Researcher: The target is a DUF433 domain-containing protein from the Bacteroidota/Chlorobiota group, and the binder is a nanobody, numbered sequentially along its chain.

Target sequence: MLTLSVVTPEKKKQIGLTDMNEWQKRITINPDQCGGRPCIRGLRIRVIDILDLLAAGLNQDEILDELPDLEKEDILAALKYASKKLDHPVIAA

Starting design: QVQLQESGGGLVQAGGSLRLSCAASGSISRFHNMGWYRQAPGKQREFVAISGFLSPDYAGSVKGRFTISRDNAKNTVYLQMNSLEPEDTAVYYCNVETRRGDYWGQGTQVTVSA

Backbone model:
């Protein structure tokens, strides 16, 4: 089985691994911004704000129209961040 | 480009309630986060609440007692503070967070007596 330690940077680009791993750079946490919550690239837009717009029925193009400083990859990063935060054991009360 | 004016502060006994208001001049929308922070003497300014585009959030110390809301027709955000404790005594600041920078009000004093 091929481990990630033997995959070259060129191979990572070819199969998109770099793009999948670069979403973390789009998430910023600054105690002085957004109440210290996870935000997109210091734009004063929380990850939760994006998720709430999606849940309210806006598609990606509509969100980008309303928030033109966002990029498509920012919306994907918000989804990925939320996905990783939900992947934890639930301990019964 | 945005100016903020807080009001509603004052003196109240422990267990009481106050409602703070923050009126914004300028063009704001539900796509700008507004929030409340507070600073007690000798302490750093701390987060209290954020409006969010749709979902508000709170500092743990005020959750369940404080409620943030906004009226976009008046460009005004509110902080309903219930079950006030002496530890809530501080100057309360509202803000609007924008890509161009954060705008802050001048603050309103809240004093909670034992």
């Amino acid at each position: 089985m091929l481990t990630l330690s033997v995959v070259t940077p060129e191979k990572k680009k070819q199969i998109g691994l770099t793009d999948m791993n670069e979403w973390q750079k789009r998430i910023t946490i600054n105690p002085d911004q957004c109440g210290g919550r996870p935000c997109i690239r210091g734009l004063r837009i929380r990850v939760i704000d994006i998720l709430d717009l999606l849940a309210a029925g806006l598609n990606q193009d509509e969100i980008l129209d309303e928030l033109p400083d966002l990029e498509k990859e920012d919306i994907l990063a918000a989804l990925k961040y939320a996905s990783k935060k939900l992947d934890h054991p639930v301990i019964a009360a | 480009q945005v100016q903020l004016q807080e009001s509603g502060g004052g003196l109240v006994q422990a267990g009481g309630s106050l409602r703070l208001s923050c009126a914004a001049s300028g063009s704001i929308s539900r796509f700008h986060n507004m929030g409340w922070y507070r600073q007690a003497p000798g302490k750093q300014r701390e987060f209290v609440a954020i409006s969010g585009f749709l979902s508000p959030d709170y500092a743990g110390s005020v959750k369940g007692r404080f409620t943030i809301s906004r009226d976009n027709a008046k460009n005004t955000v509110y902080l309903q503070m219930n079950s006030l404790e002496p530890e809530d005594t501080a100057v309360y600041y509202c803000n609007v967070e924008t890509r161009r920078g954060d705008y802050w009000g001048q603050g309103t004093q809240v004093t909670v007596s034992a």

How does it sit?

Modeller: Every structure and binding outcome here is computed, not measured. In CDR1, binder F31 rests on the target's helical L53 and E66, and N33 hydrogen-bonds to target D49. In CDR2, F53 lies against target I45, D49, L53 and L67, S55 hydrogen-bonds to target R46 and D52, and D57 forms a salt bridge with target R37. CDR3 pairs D102 with target R44 and R99 with target D69. Framework residues Y37 and F47 meet the target loop around G35.

Researcher: Is L to R at position 54 harmful or helpful to the complex?

Modeller: Very harmful, by prediction. This CDR2 leucine lies against target D52. Arginine might seem a natural partner for an aspartate, yet the variant has no reliable pose, so contacts cannot explain the loss.

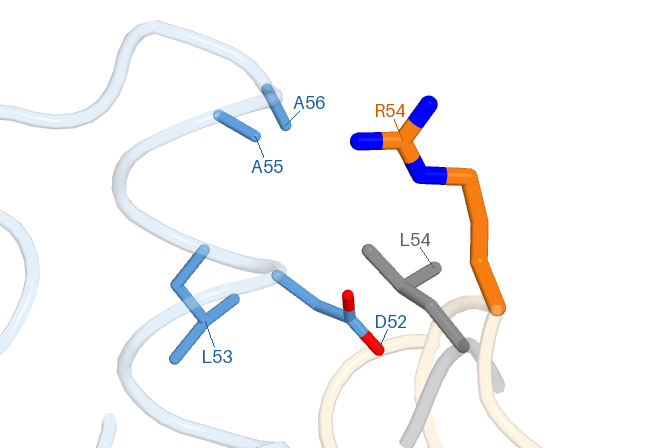
L to R at binder position 54 near target D52 and L53, with the old side chain gray, the new one orange and target residues blue. Dashes in these pictures mark polar contacts in a single prediction; the discussion ignores those that don't recur across predictions.

Researcher: Up, down or flat: binding after F to Y at position 31 with N to E at position 33?

Modeller: Predicted far down, with no dependable pose. Tyrosine adds a hydroxyl beside target L53, and glutamate puts a negative charge where asparagine bonded to target D49. Repulsion is plausible, but the two mutations cannot be separated.

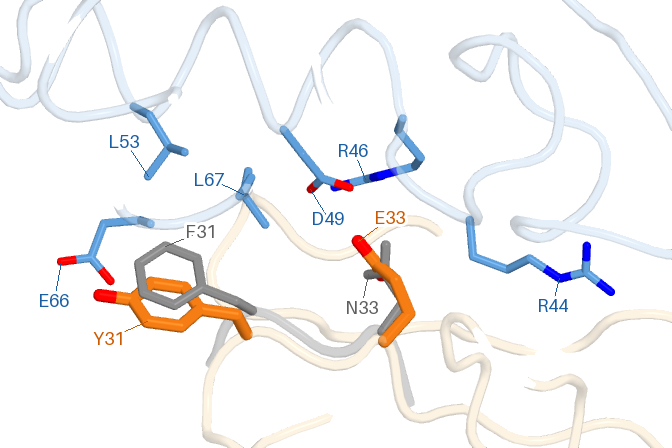
F to Y at 31 and N to E at 33, laid onto the earlier pose near target D49, L53 and E66.

Researcher: How does binding shift with N to P at position 33 and T to R at position 98?

Modeller: The prediction shifts upward, making this the current lead. Proline trades the hydrogen bond to target D49 for packing against I45 and D49. Position 98, in CDR3, goes from grazing target R44 to grazing D69. The pose moves too: binder S29, F31 and H32 gain contacts with target E66, L58 and L67 respectively, while F53 lets go of target I45 and its backbone bond to D49. Closer CDR1 contact may explain the gain.

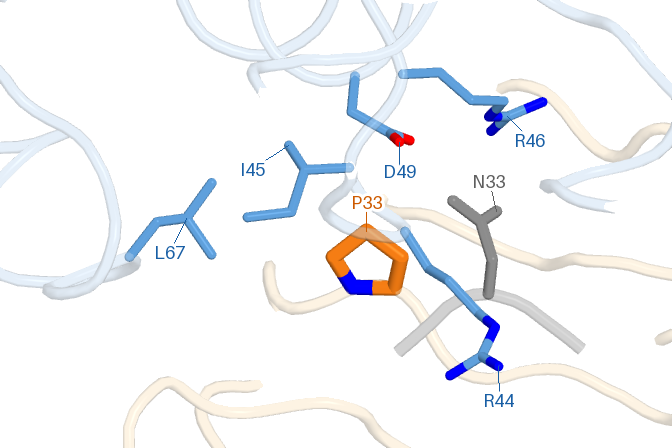
N to P at binder position 33, near target I45 and D49.

Researcher: Do N to Y at position 95 and R to N at position 99 harm or help?

Modeller: They do severe predicted harm, and no credible pose emerges. In the current lead, N95 hydrogen-bonds to target R44, and R99 lies along target D69. Added bulk at the first or lost charge at the second could be responsible.

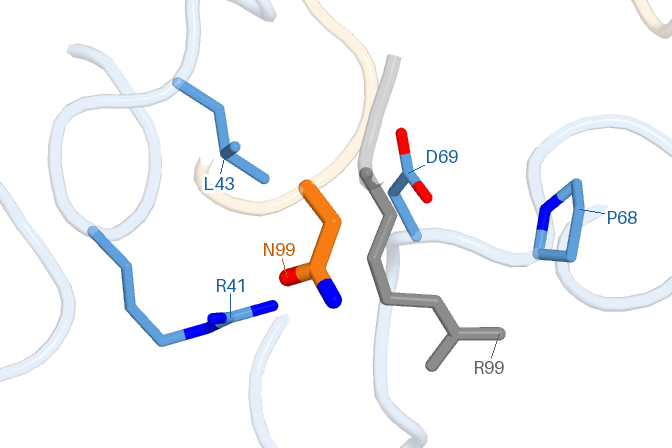
R to N at binder position 99, near target P68 and D69.

Researcher: Up, down or flat after D to S at position 57?

Modeller: Up, in the prediction, and this becomes the current lead. Serine gives up the salt bridge with target R37 but still rests against it, and adds a hydrogen bond to target R46. A small hydroxyl seems to suit the space by these arginines better than a carboxylate, despite their positive charge.

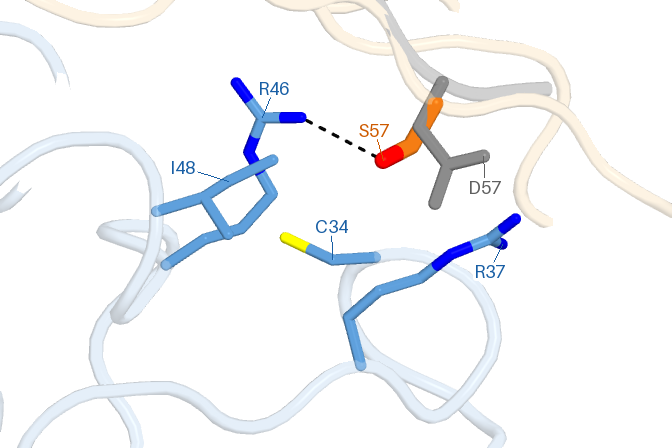
D to S at binder position 57, near target R37 and R46.

Researcher: Does binding shift with Y to H at position 58?

Modeller: Predicted binding hardly moves, so the current lead stays. Both residues bond to target R37 through their own backbone, which probably makes the choice of ring unimportant.

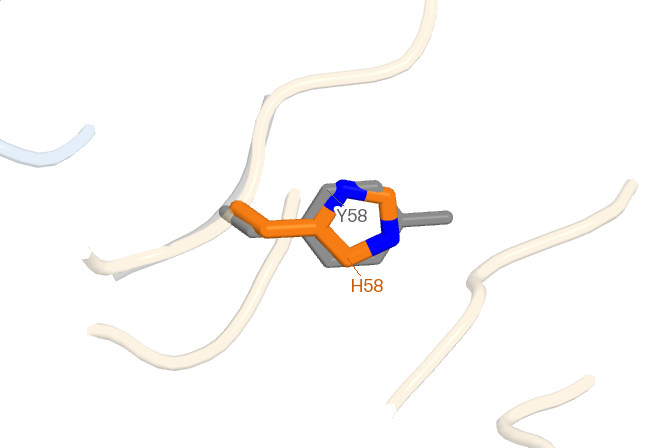
Y to H at binder position 58, with no target residue near enough to be drawn.

Researcher: Is R to L at position 98 harmful or helpful?

Modeller: Neither; it is modelled as roughly neutral and is not kept. Both side chains only brush target D69, so the positive charge apparently contributes little.

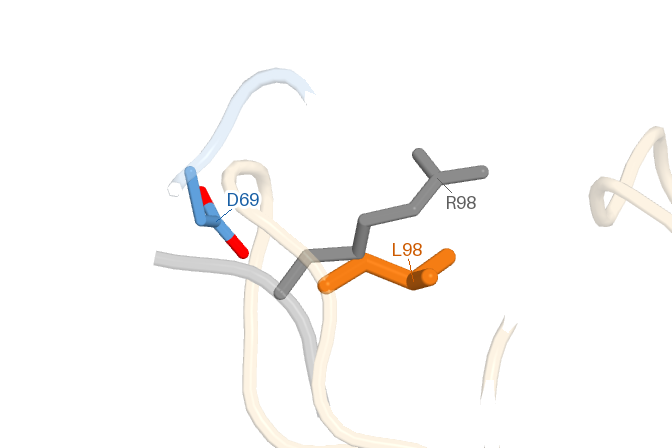
R to L at binder position 98, near target D69.

Researcher: Up, down or flat for N to F at position 95?

Modeller: Down, as computed. Phenylalanine still lies against target R44 but cannot make asparagine's hydrogen bond. CDR3 also rearranges, bringing binder E97 near the like-charged target D69. A small polar residue appears to fit better here.

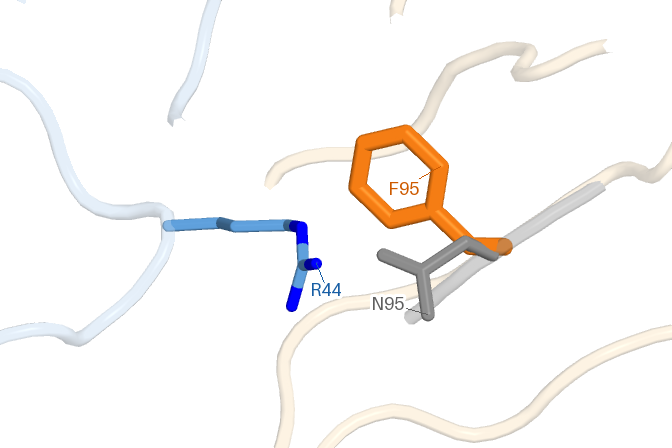
N to F at binder position 95, beside target R44.

Researcher: How does binding shift with F to T at position 31 and D to K at position 102?

Modeller: The prediction shifts downward. Threonine keeps touching target L53 and hydrogen-bonds to E66, but no longer reaches L58. Lysine replaces a salt bridge to target R44 with two positive charges side by side. That reversal is a likely cost, though this step does not isolate it.

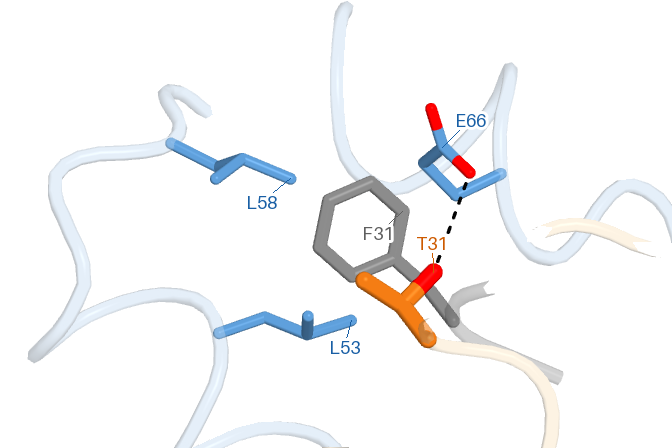
F to T at binder position 31, near target L53, L58 and E66.

Researcher: Harmful or helpful: F to Y at position 53 with L to G at position 54?

Modeller: Strongly harmful in the model, which finds no trustworthy pose. Binder F53 sits on target L53 and A56, a nonpolar patch that may not welcome a hydroxyl. Glycine removes the side chain covering target D52 and may loosen CDR2. Either could matter.

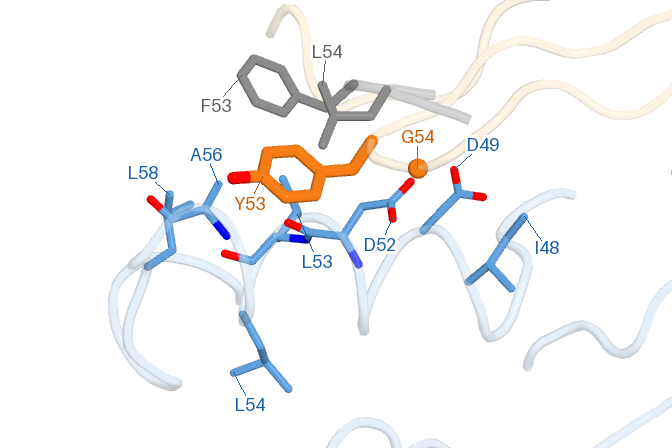
F to Y at 53 and L to G at 54, laid onto the earlier pose near target D52, L53 and A56.

Researcher: Up, down or flat with S to H at position 29 and N to W at position 95?

Modeller: Predicted down. Histidine keeps serine's hydrogen bond to target E66 and adds packing. Tryptophan touches target R44 without the old hydrogen bond, and binder E97 loses its salt bridge to that arginine. This echoes phenylalanine at 95, although histidine may share the blame.

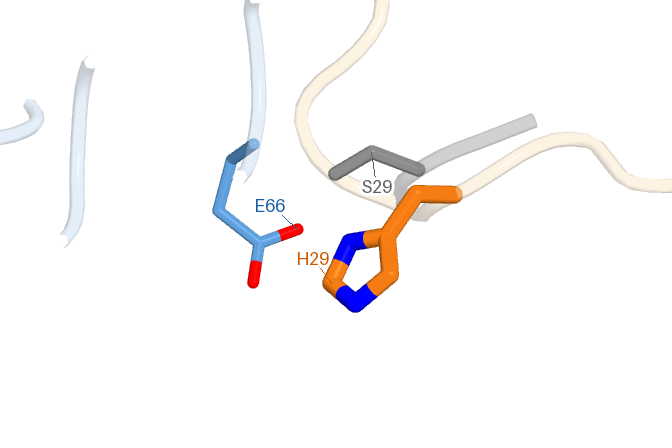
S to H at binder position 29, beside target E66.

Researcher: What shift follows L to K at position 54 and E to Y at position 97?

Modeller: A steep downward one is predicted. Neither new residue holds a consistent contact. Gone are leucine's packing on target D52 and glutamate's hold on target L43 and R44, including its backbone hydrogen bond and salt bridge to R44. The interface seems to weaken at two places together.

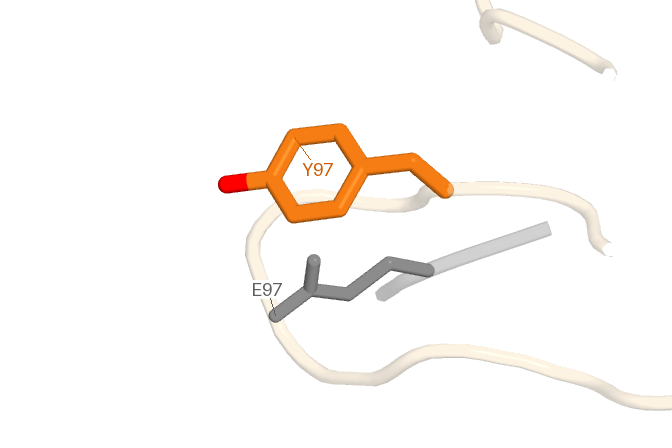
E to Y at binder position 97, with the old binder laid onto the new pose and no target residue near enough to be drawn.

Researcher: Are G to D at position 52 and Y to F at position 58 harmful or helpful?

Modeller: Very harmful, as predicted, leaving no convincing pose. Binder G52 skims target R46 and D49, so aspartate may crowd the site or repel D49. Position 58 bonds through its backbone and tolerates histidine, which points to the aspartate without proving it.

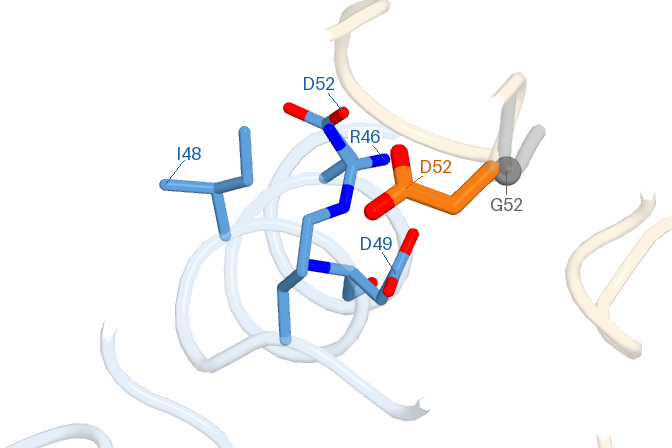
G to D at binder position 52, laid onto the earlier pose near target R46, D49 and D52.

Researcher: Up, down or flat after S to E at position 29 and S to R at position 55?

Modeller: Far down, by prediction. Glutamate loses the hydrogen bond to target E66 and touches P68 instead. Arginine gains a salt bridge to target D52 and packing on I48, but drops serine's hydrogen bonding to D52. Binder F31 also leaves target L53 and L58. The new charge pair apparently cannot offset those losses.

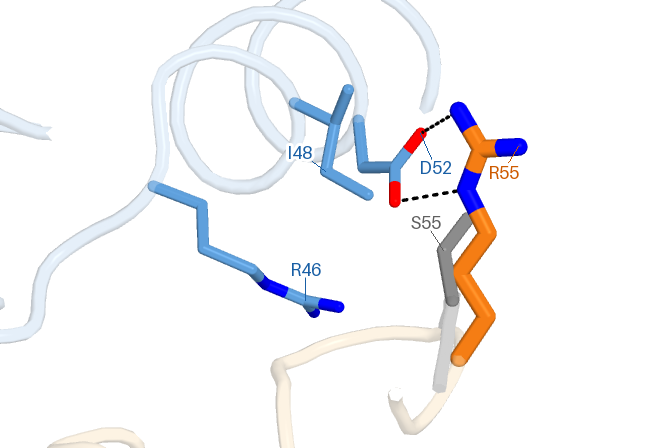
S to R at binder position 55, near target R46, I48 and D52.

Researcher: Does R to G at position 98 shift binding?

Modeller: Not appreciably in the model, and the current lead stands. Glycine, like arginine, is only at the fringe of target D69. Since this side chain seems dispensable, proline at 33 is the likelier source of their earlier joint gain.

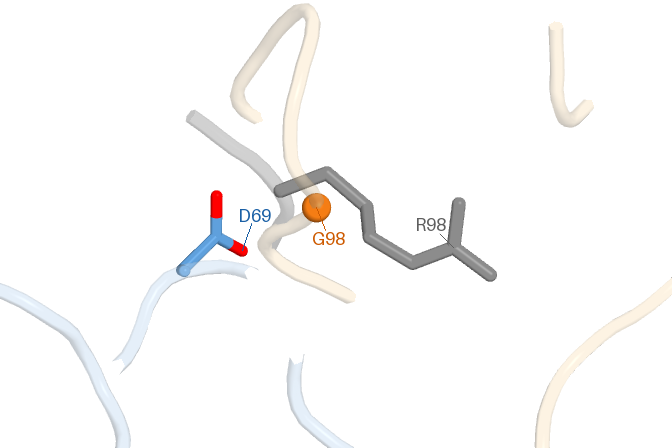
R to G at binder position 98, near target D69.

Researcher: Harmful or helpful: F to W at position 31 with S to Q at position 57?

Modeller: Predicted to be very harmful, with no reliable pose. Both mutations add bulk, one against target L53, L58 and E66, the other by target R37 and R46. Crowding at either site is possible, but remains a guess.

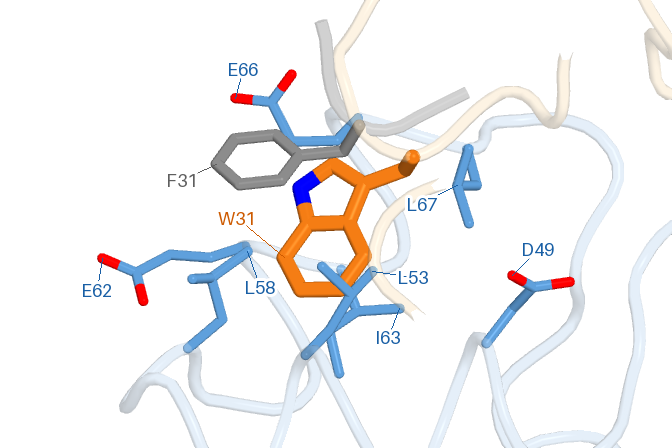
F to W at binder position 31, laid onto the earlier pose near target L53, L58 and E66.

Researcher: Up, down or flat for H to R at position 32 and P to A at position 56?

Modeller: Up, as computed, giving a new current lead. Arginine keeps histidine's packing on target L67 and adds a salt bridge to D69. Binder R99 gains contact with target P68 but loses its backbone bond to D69. Position 56 only grazes target R46 either way. The salt bridge is the visible explanation, though alanine could help by relaxing CDR2.

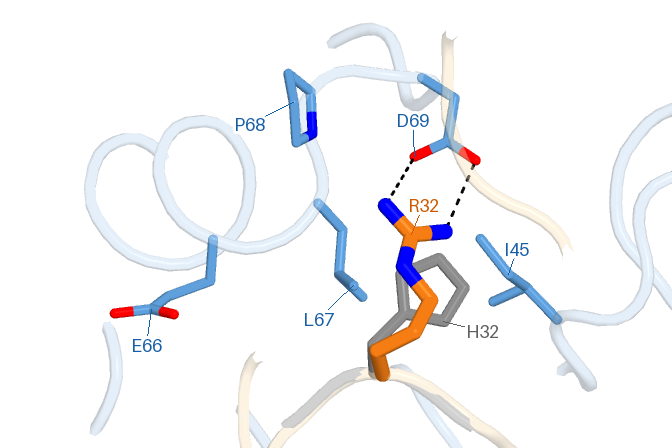
H to R at binder position 32, near target L67 and D69.

Researcher: How does binding shift with F to G at position 31?

Modeller: It stays about level in the prediction, and the mutation is not kept. The ring's packing on target L53, L58 and E66 disappears, but glycine's backbone bonds to E66, and binder S29 gains a bond to that residue's backbone. These may compensate, so the ring looks optional.

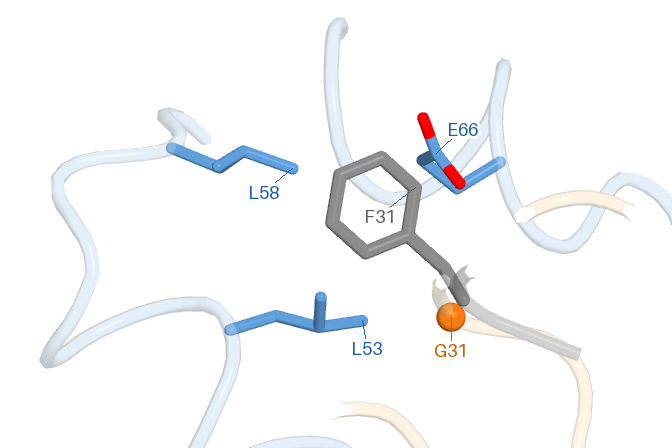
F to G at binder position 31, near target L53, L58 and E66.

Researcher: Which design comes out best overall?

Modeller: The current lead, with a confidently modelled interface and far better predicted binding than the start. It carries H to R at position 32, N to P at 33, P to A at 56, D to S at 57 and T to R at 98.

Final design: QVQLQESGGGLVQAGGSLRLSCAASGSISRFRPMGWYRQAPGKQREFVAISGFLSASYAGSVKGRFTISRDNAKNTVYLQMNSLEPEDTAVYYCNVERRRGDYWGQGTQVTVSA

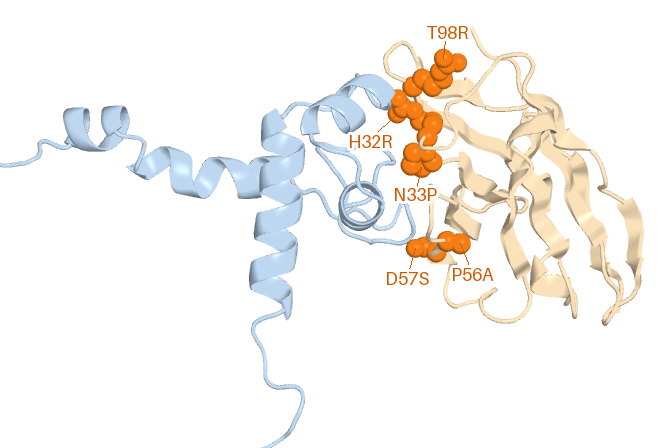
The whole final complex, with the target pale blue, the binder pale orange and side chains that differ from the start as orange spheres.

Researcher: What does this target want from a binder?

Modeller: The predictions favor acidic partners for target R44, at binder positions 97 and 102, with small, polar N95 alongside and framework Y37 and W104 against the arginine. Near target D69 they favor arginine at 32 and 99, with serine at 29 bonding to target E66 and proline at 33 on target I45. In CDR2 they favor nonpolar F53 and L54 against the target helix, glycine at 52, and serines at 55 and 57 to hydrogen-bond with target D52, R46 and R37. Many of these preferences rest on paired mutations and are tentative.

Positions 58 and 98 tolerate the replacements tried, and 31 can do without its ring. The predictions argue against aromatics at 95 and positive charge at 54 and, less certainly, against acids at 29, 33 or 52, lysine at 102, and large side chains at 55 or 57. An opposite charge nearby is not enough: the side chain also has to fit.